Mutations in a minibinder against the PARP4 VWFA domain

The target is the VWFA domain of human protein mono-ADP-ribosyltransferase PARP4.

Target sequence: EVIICLDCSSSMEGVTFLQAKQIALHALSLVGEKQKVNIIQFGTGYKELFSYPKHITSNTMAAEFIMSATPTMGNTDFWKTLRYLSLLYPARGSRNILLVSDGHLQDESLTLQLVKRSRPHTRLFACGIGSTANRHVLRILSQCGAGVFEYFNAKSKHSWRKQIEDQMTRL

Starting binder sequence: SLLKRAMDIVADLDEEAESDDENLIDLGNFLALMRIFLRGMKAGKSEREIERQLRRAKRRFRRRRARRRQ

The structures and binding effects described here may be plausible, but all are computed and none is measured.

The first mutant carries M41→K in the binder's second helix, where the methionine only grazes target S58 and T60. By the model, it is about as likely to bind as the starting sequence, which remains the working design. The lysine just reaches T60, and binder K42 loses its salt bridge to target E64. Position 41 probably lies far enough toward the rim to accept a charge.

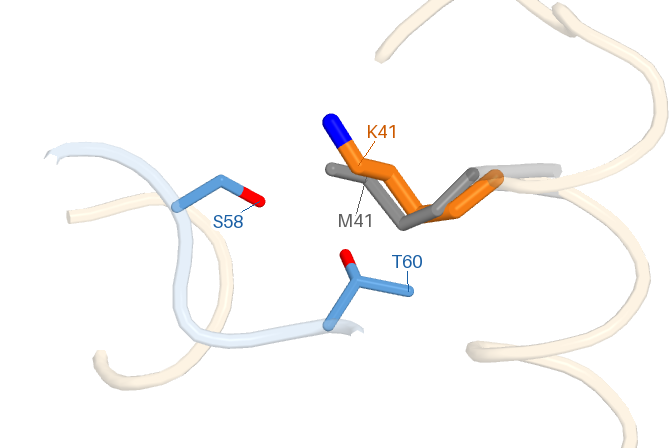
M41→K beside target S58 and T60, with the old side chain in gray, the new one in orange and target residues in blue. Dashes in these pictures mark polar contacts in a single prediction; the text counts only contacts that most of the models share.

L31→Q replaces a second-helix leucine that rests against target M67. The mutation is expected to enhance affinity greatly, and this mutant becomes the working design. The glutamine lies against target L18 instead, while binder M7 gains contact with target Q22 and binder V10 with target W160. Glutamine makes no identified hydrogen bond, so the benefit may come from a better seating of both helices.

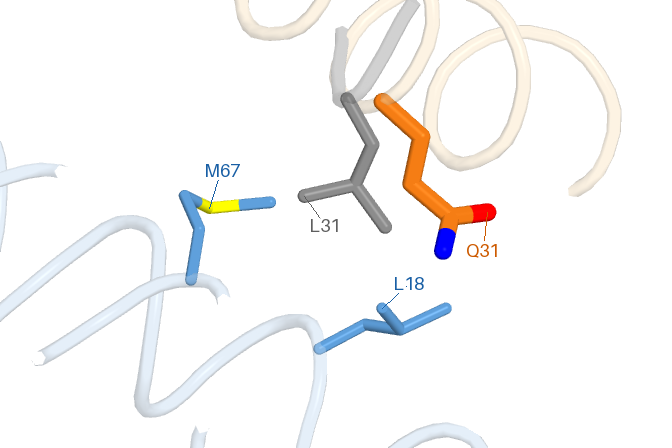
L31→Q with target L18 and M67.

Farther along that helix, L38→H changes a leucine lying against target A63, E64 and M67. The model makes this mutant less likely to bind, and leucine stays. Histidine hydrogen-bonds to E64 and still touches M67 but leaves A63, and binder M7 and V10 lose target W160. The new hydrogen bond apparently does not make up for the packing disturbed by a rigid, polar ring.

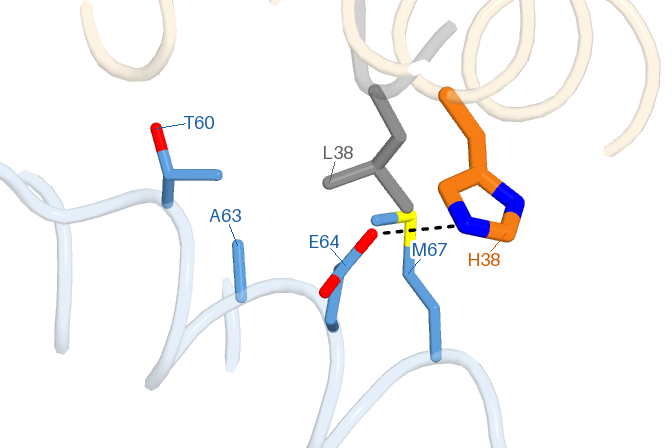
L38→H with target T60, A63, E64 and M67.

E18→D shortens an acidic residue in the binder's loop that has no lasting contact with the target. It is expected to reduce affinity and is not kept. The aspartate meets target K157 and binder L24 and I25 reach the same target loop, but binder L27 loses target V15. Drawing closer to that loop may compromise the fit of the second helix.

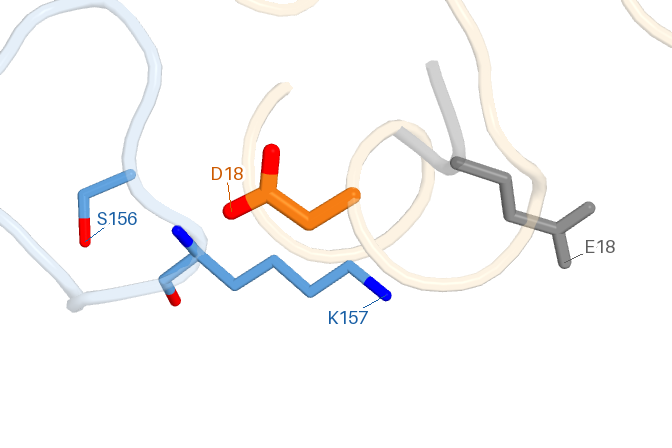
E18→D near target S156 and K157, with the old binder laid onto the new pose.

The next mutant combines L3→F, V10→I and S19→D. In the first helix, L3 touches target L28, S29 and N59, and V10 touches target W160; binder S19, in the loop, has no stable partner. The combination is less likely to bind, by the model, and is dropped. F3 adds target L25 and A63, I10 only skims target Q22 and H26, and D19 stays unengaged. Binder M7 also loses Q22 and W160, so the extra bulk may unseat the helix, though no single mutation can be blamed.

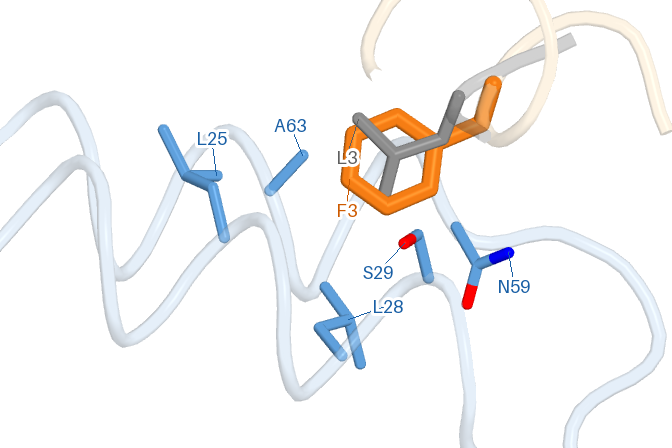
L3→F among target L25, L28, S29, N59 and A63.

L3→F is then made alone, replacing the leucine that sits on target L28, S29 and N59. Reduced affinity is expected, so the working design keeps L3. The ring adds target A63, but the binder shifts, its K4 leaving target L30 and its M7 leaving target Q22 and W160. The site seems to admit a larger hydrophobic group only at the expense of neighbouring contacts.

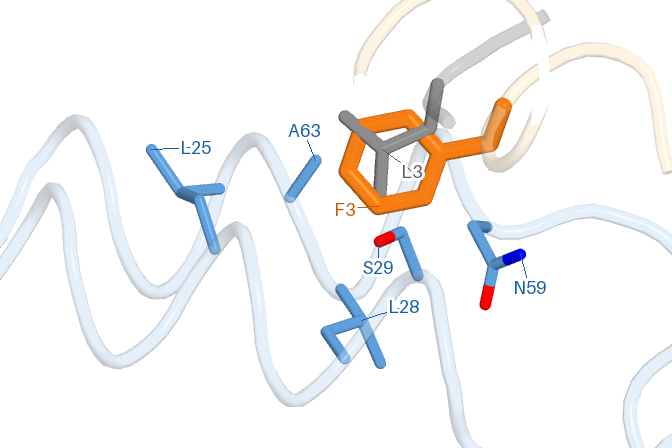
L3→F alone, with target L25, L28, S29, N59 and A63.

M7→F puts a ring in place of the first-helix methionine that spans target Q22, L25, H26 and W160. Predicted affinity is essentially unchanged, and the mutation is not adopted. F7 retains only L25 and H26, while binder D14 gains a hydrogen bond to Q22 and a salt bridge to target K157. These polar gains may offset the lost packing.

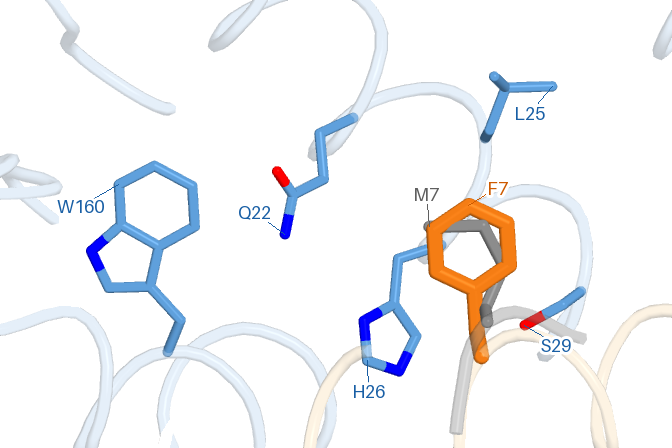
M7→F with target Q22, L25, H26, S29 and W160.

N23→Q, F30→R and K42→Y come together in the second helix. N23 brushes target A154, K155 and S156, F30 covers target K21, Q22, L25 and M67, and K42 forms a salt bridge with target E64. By the model, the mutant is far less likely to bind, and it is discarded. In a shifted pose, Q23 hydrogen-bonds to the A154 backbone and Y42 to E64, but R30 keeps only Q22. Replacing an aromatic ring with a charge over a largely nonpolar patch is a plausible cause, although it is not tested alone.

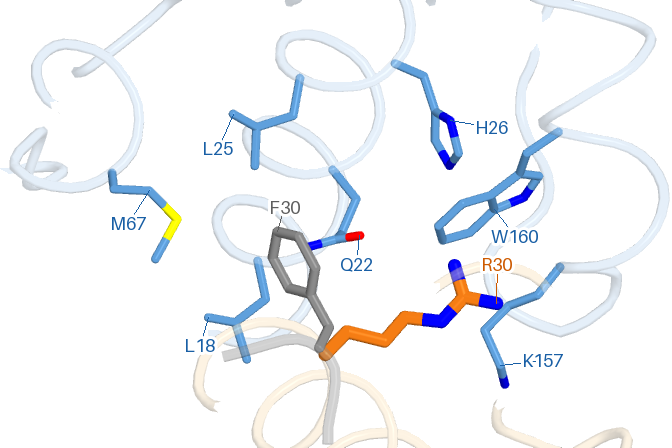
F30→R with target L18, Q22, L25, H26, M67, K157 and W160.

Another mutant joins E18→N, F30→D and M41→T. Binder E18 has no steady partner, F30 lies over target K21, Q22, L25 and M67, and M41 rests on target T60. Together the mutations are expected to reduce affinity, and none is kept. The binder moves, with D30 touching Q22 and pairing with target K157, N18 remaining free and T41 hardly reaching T60. Loss of the ring's hydrophobic packing is again a likely contributor, with the other mutations clouding the picture.

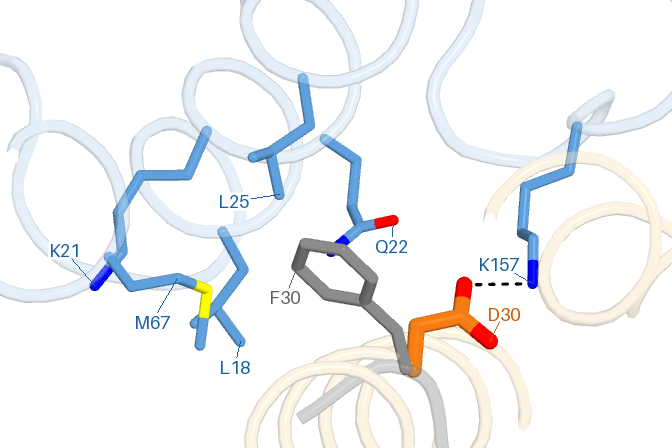
F30→D with target L18, K21, Q22, L25, M67 and K157.

E15→Q neutralises a first-helix glutamate that hydrogen-bonds to target S159 and forms a salt bridge with target R161. The mutant is slightly more likely to bind, by the model, and takes over as the working design. Q15 lies against target H158, binder D14 engages target Q22 and K157, and binder M7 trades target Q22 and W160 for S29. The rearrangement may just outweigh the lost charge pair.

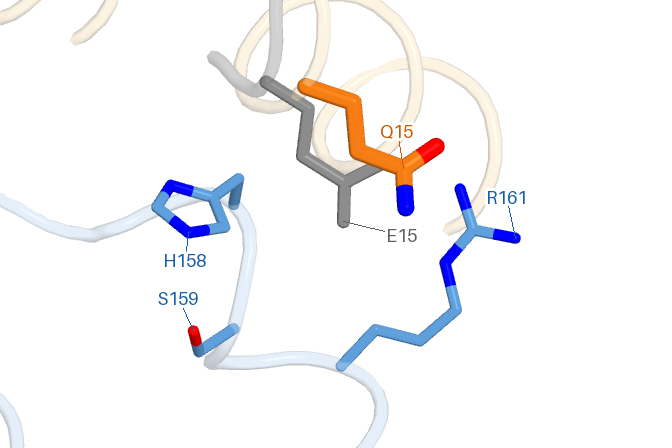
E15→Q beside target H158, S159 and R161.

D8→K reverses the charge of a first-helix residue that now only brushes target R161. The expected effect is reduced affinity, so aspartate is retained. Lysine makes similarly faint contact, but binder D12 loses its salt bridge to R161 and binder K4 leaves target S29 and L30. A positive charge probably spoils the acidic surroundings that suit the arginine.

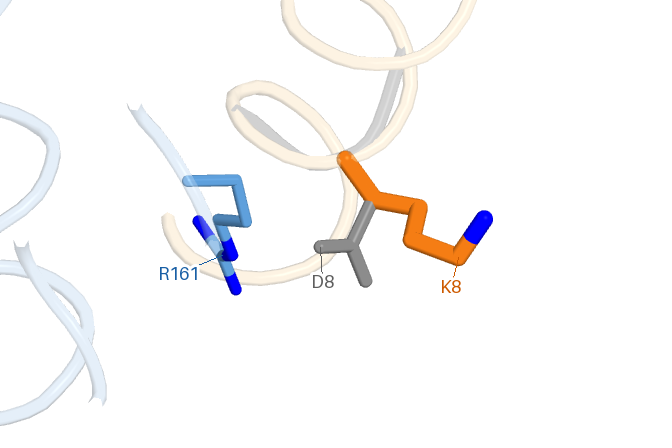
D8→K next to target R161.

M7→F is now made in the working design containing Q15, where the methionine touches target L25, H26 and S29. Here the model finds the mutant much less likely to bind, and M7 stays. The ring exchanges S29 for target Q22, binder V10 loses Q22, and binder D20 loses its salt bridge to target K155. Since the same mutation was neutral earlier, room for the ring seems to depend on how the helix is already seated.

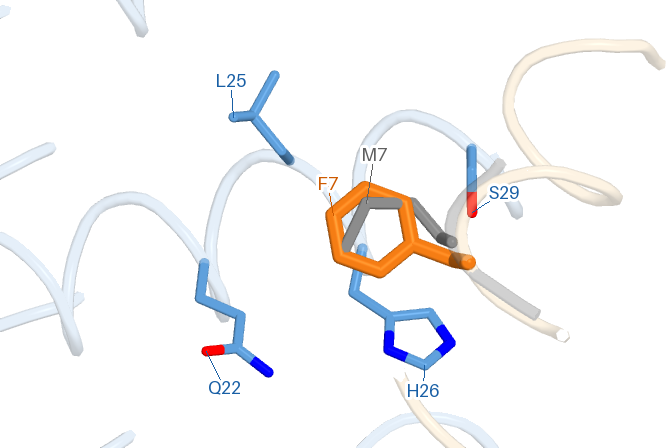
M7→F with target Q22, L25, H26 and S29.

K42→V removes the second-helix lysine that leans on target E64 and pairs with its charge. Little change in affinity is expected, and the working design stays as it is. Valine makes no lasting target contact, while the backbone hydrogen bond gained between binder D8 and target R161 may offer some compensation. The salt bridge at position 42 is probably worth little, as is common for charge pairs near solvent.

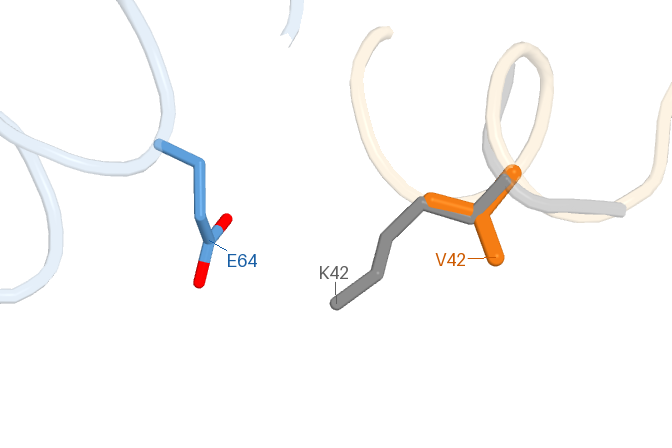
K42→V beside target E64.

L3→F is also tried alongside Q15, with the leucine still against target L28, S29 and N59. It is expected to reduce affinity sharply and is rejected. Phenylalanine once more reaches target A63, but binder K4 loses target S29 and L30, and binder V10 loses target Q22. This supports the idea that the ring disturbs the rest of the first helix.

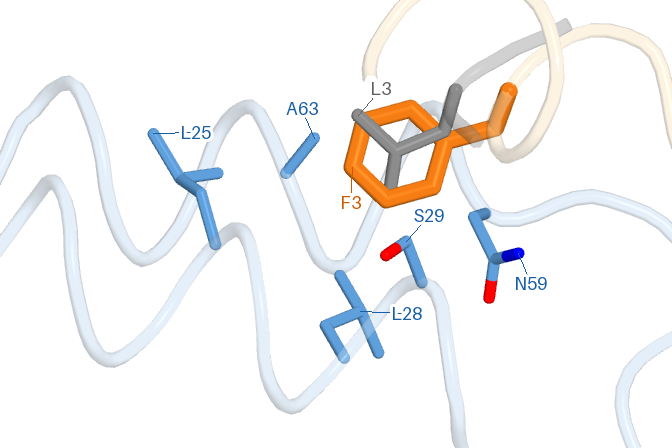
L3→F against target L25, L28, S29, N59 and A63.

M7→I, A11→L and D14→S alter the first helix together. M7 touches target L25, H26 and S29, A11 sits against target R161, and D14 hydrogen-bonds to target Q22 and pairs with target K157. Binding is far less likely, by the model, and the set is not carried forward. I7 loses S29, L11 adds H26, and S14 scarcely reaches its former partners. Lost polar bonds, a branched side chain at 7 or crowding at 11 could each contribute.

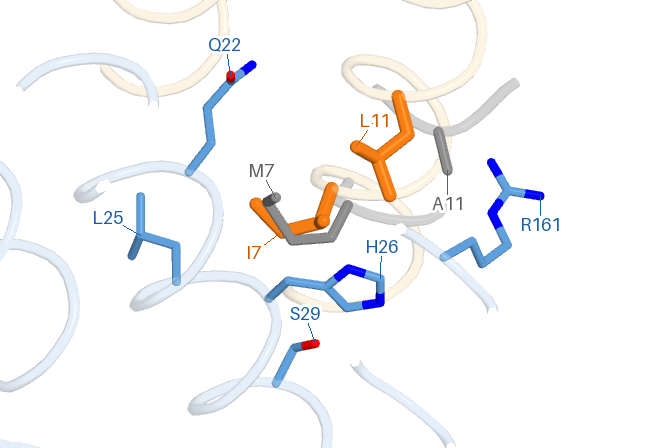
M7→I and A11→L with target Q22, L25, H26, S29 and R161.

The next combination is A6→L, Q15→E and D26→N. In the first helix, A6 has no stable target contact and Q15 lies on target H158; in the second, D26 grazes target K157. This mutant is expected to enhance affinity and becomes the working design. The restored E15 keeps H158 and regains its salt bridge to target R161, while binder L3 gains target L25 and binder F37 gains target T60. Neither L6 nor N26 holds a target contact, so any effect of theirs is probably indirect. The salt bridge cannot simply take the credit, since glutamine was slightly preferred earlier.

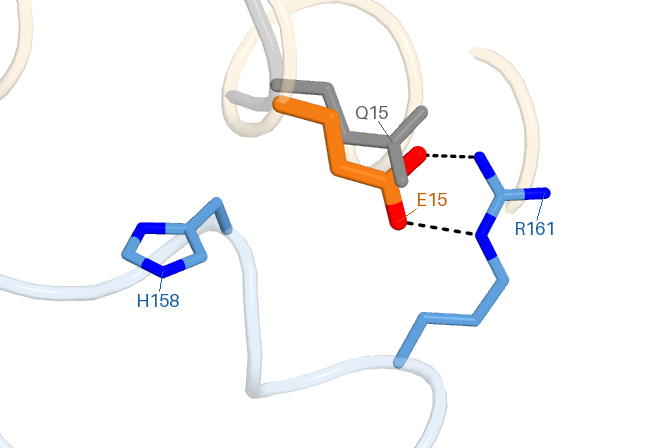
Q15→E with target H158 and R161.

M7→F is combined with D20→P and N23→E, both near the start of the second helix. M7 touches target L25, H26 and S29, D20 pairs with target K155, and N23 lightly contacts target A154, K155 and K157. The model leaves the likelihood of binding about level, and the mutations are not adopted. F7 swaps S29 for target Q22, P20 has no steady partner, and E23 settles against K155 and K157. An acid near those lysines may balance the losses elsewhere.

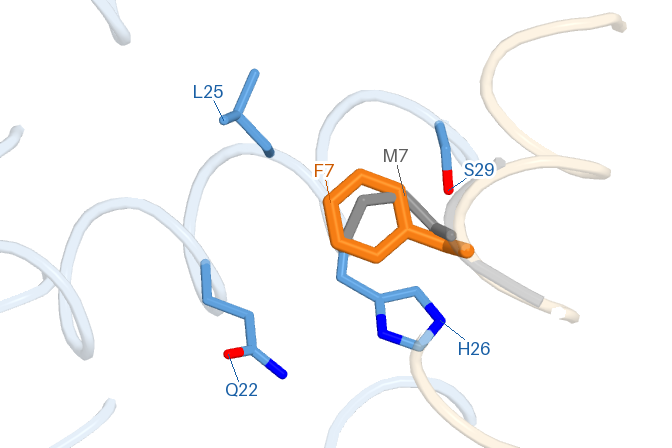
M7→F beside target Q22, L25, H26 and S29.

L38→T shrinks the second-helix leucine that contacts target A63, E64 and M67. Affinity is expected to stay about the same, and leucine is kept. Threonine holds no target contact, while binder K42 rests against E64 and binder M7 gains target Q22. The leucine's packing thus looks dispensable, which suggests that the earlier histidine suffered from its size or shape more than its polarity.

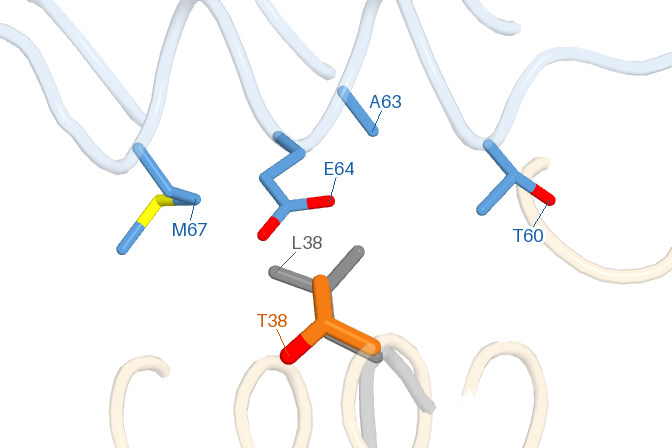
L38→T with target T60, A63, E64 and M67.

The best design overall carries A6→L, D26→N and L31→Q, with position 15 back at glutamate. By the model, it is far more likely to bind than the start, and its interface is predicted with confidence.

Final binder sequence: SLLKRLMDIVADLDEEAESDDENLINLGNFQALMRIFLRGMKAGKSEREIERQLRRAKRRFRRRRARRRQ

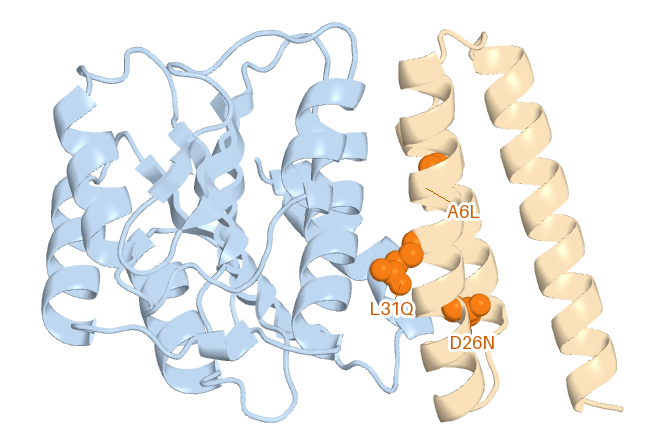
The whole final complex, with the target in pale blue, the binder in pale orange and side chains that differ from the start as orange spheres.

The predictions favor a hydrophobic core in which binder L3, M7, F30 and M34 surround target L25 and extend to target H26, L28 and M67. Leucine is preferred at 3, and flexible methionine is the safest choice at 7, where phenylalanine ranges from neutral to very costly. The aromatic ring at 30 appears worth keeping, though it is only replaced alongside other mutations. At 31, glutamine against target L18 gives the largest predicted gain.

Around this core, the predictions favor an acidic first helix, with binder D8, D12 and E15 facing target R161 and binder D14 joining target Q22 and K157, although glutamine also serves at 15. Binder L6 and N26 are favored only as part of a combination. The far end of the second helix is more forgiving, accepting threonine at 38, lysine at 41 or valine at 42. The changes to avoid are phenylalanine at 3, a positive charge at 8, aspartate at 18, histidine at 38 and, probably, a charge at 30. Several of these add local contacts while costing others, so a mutation is best judged across the whole interface.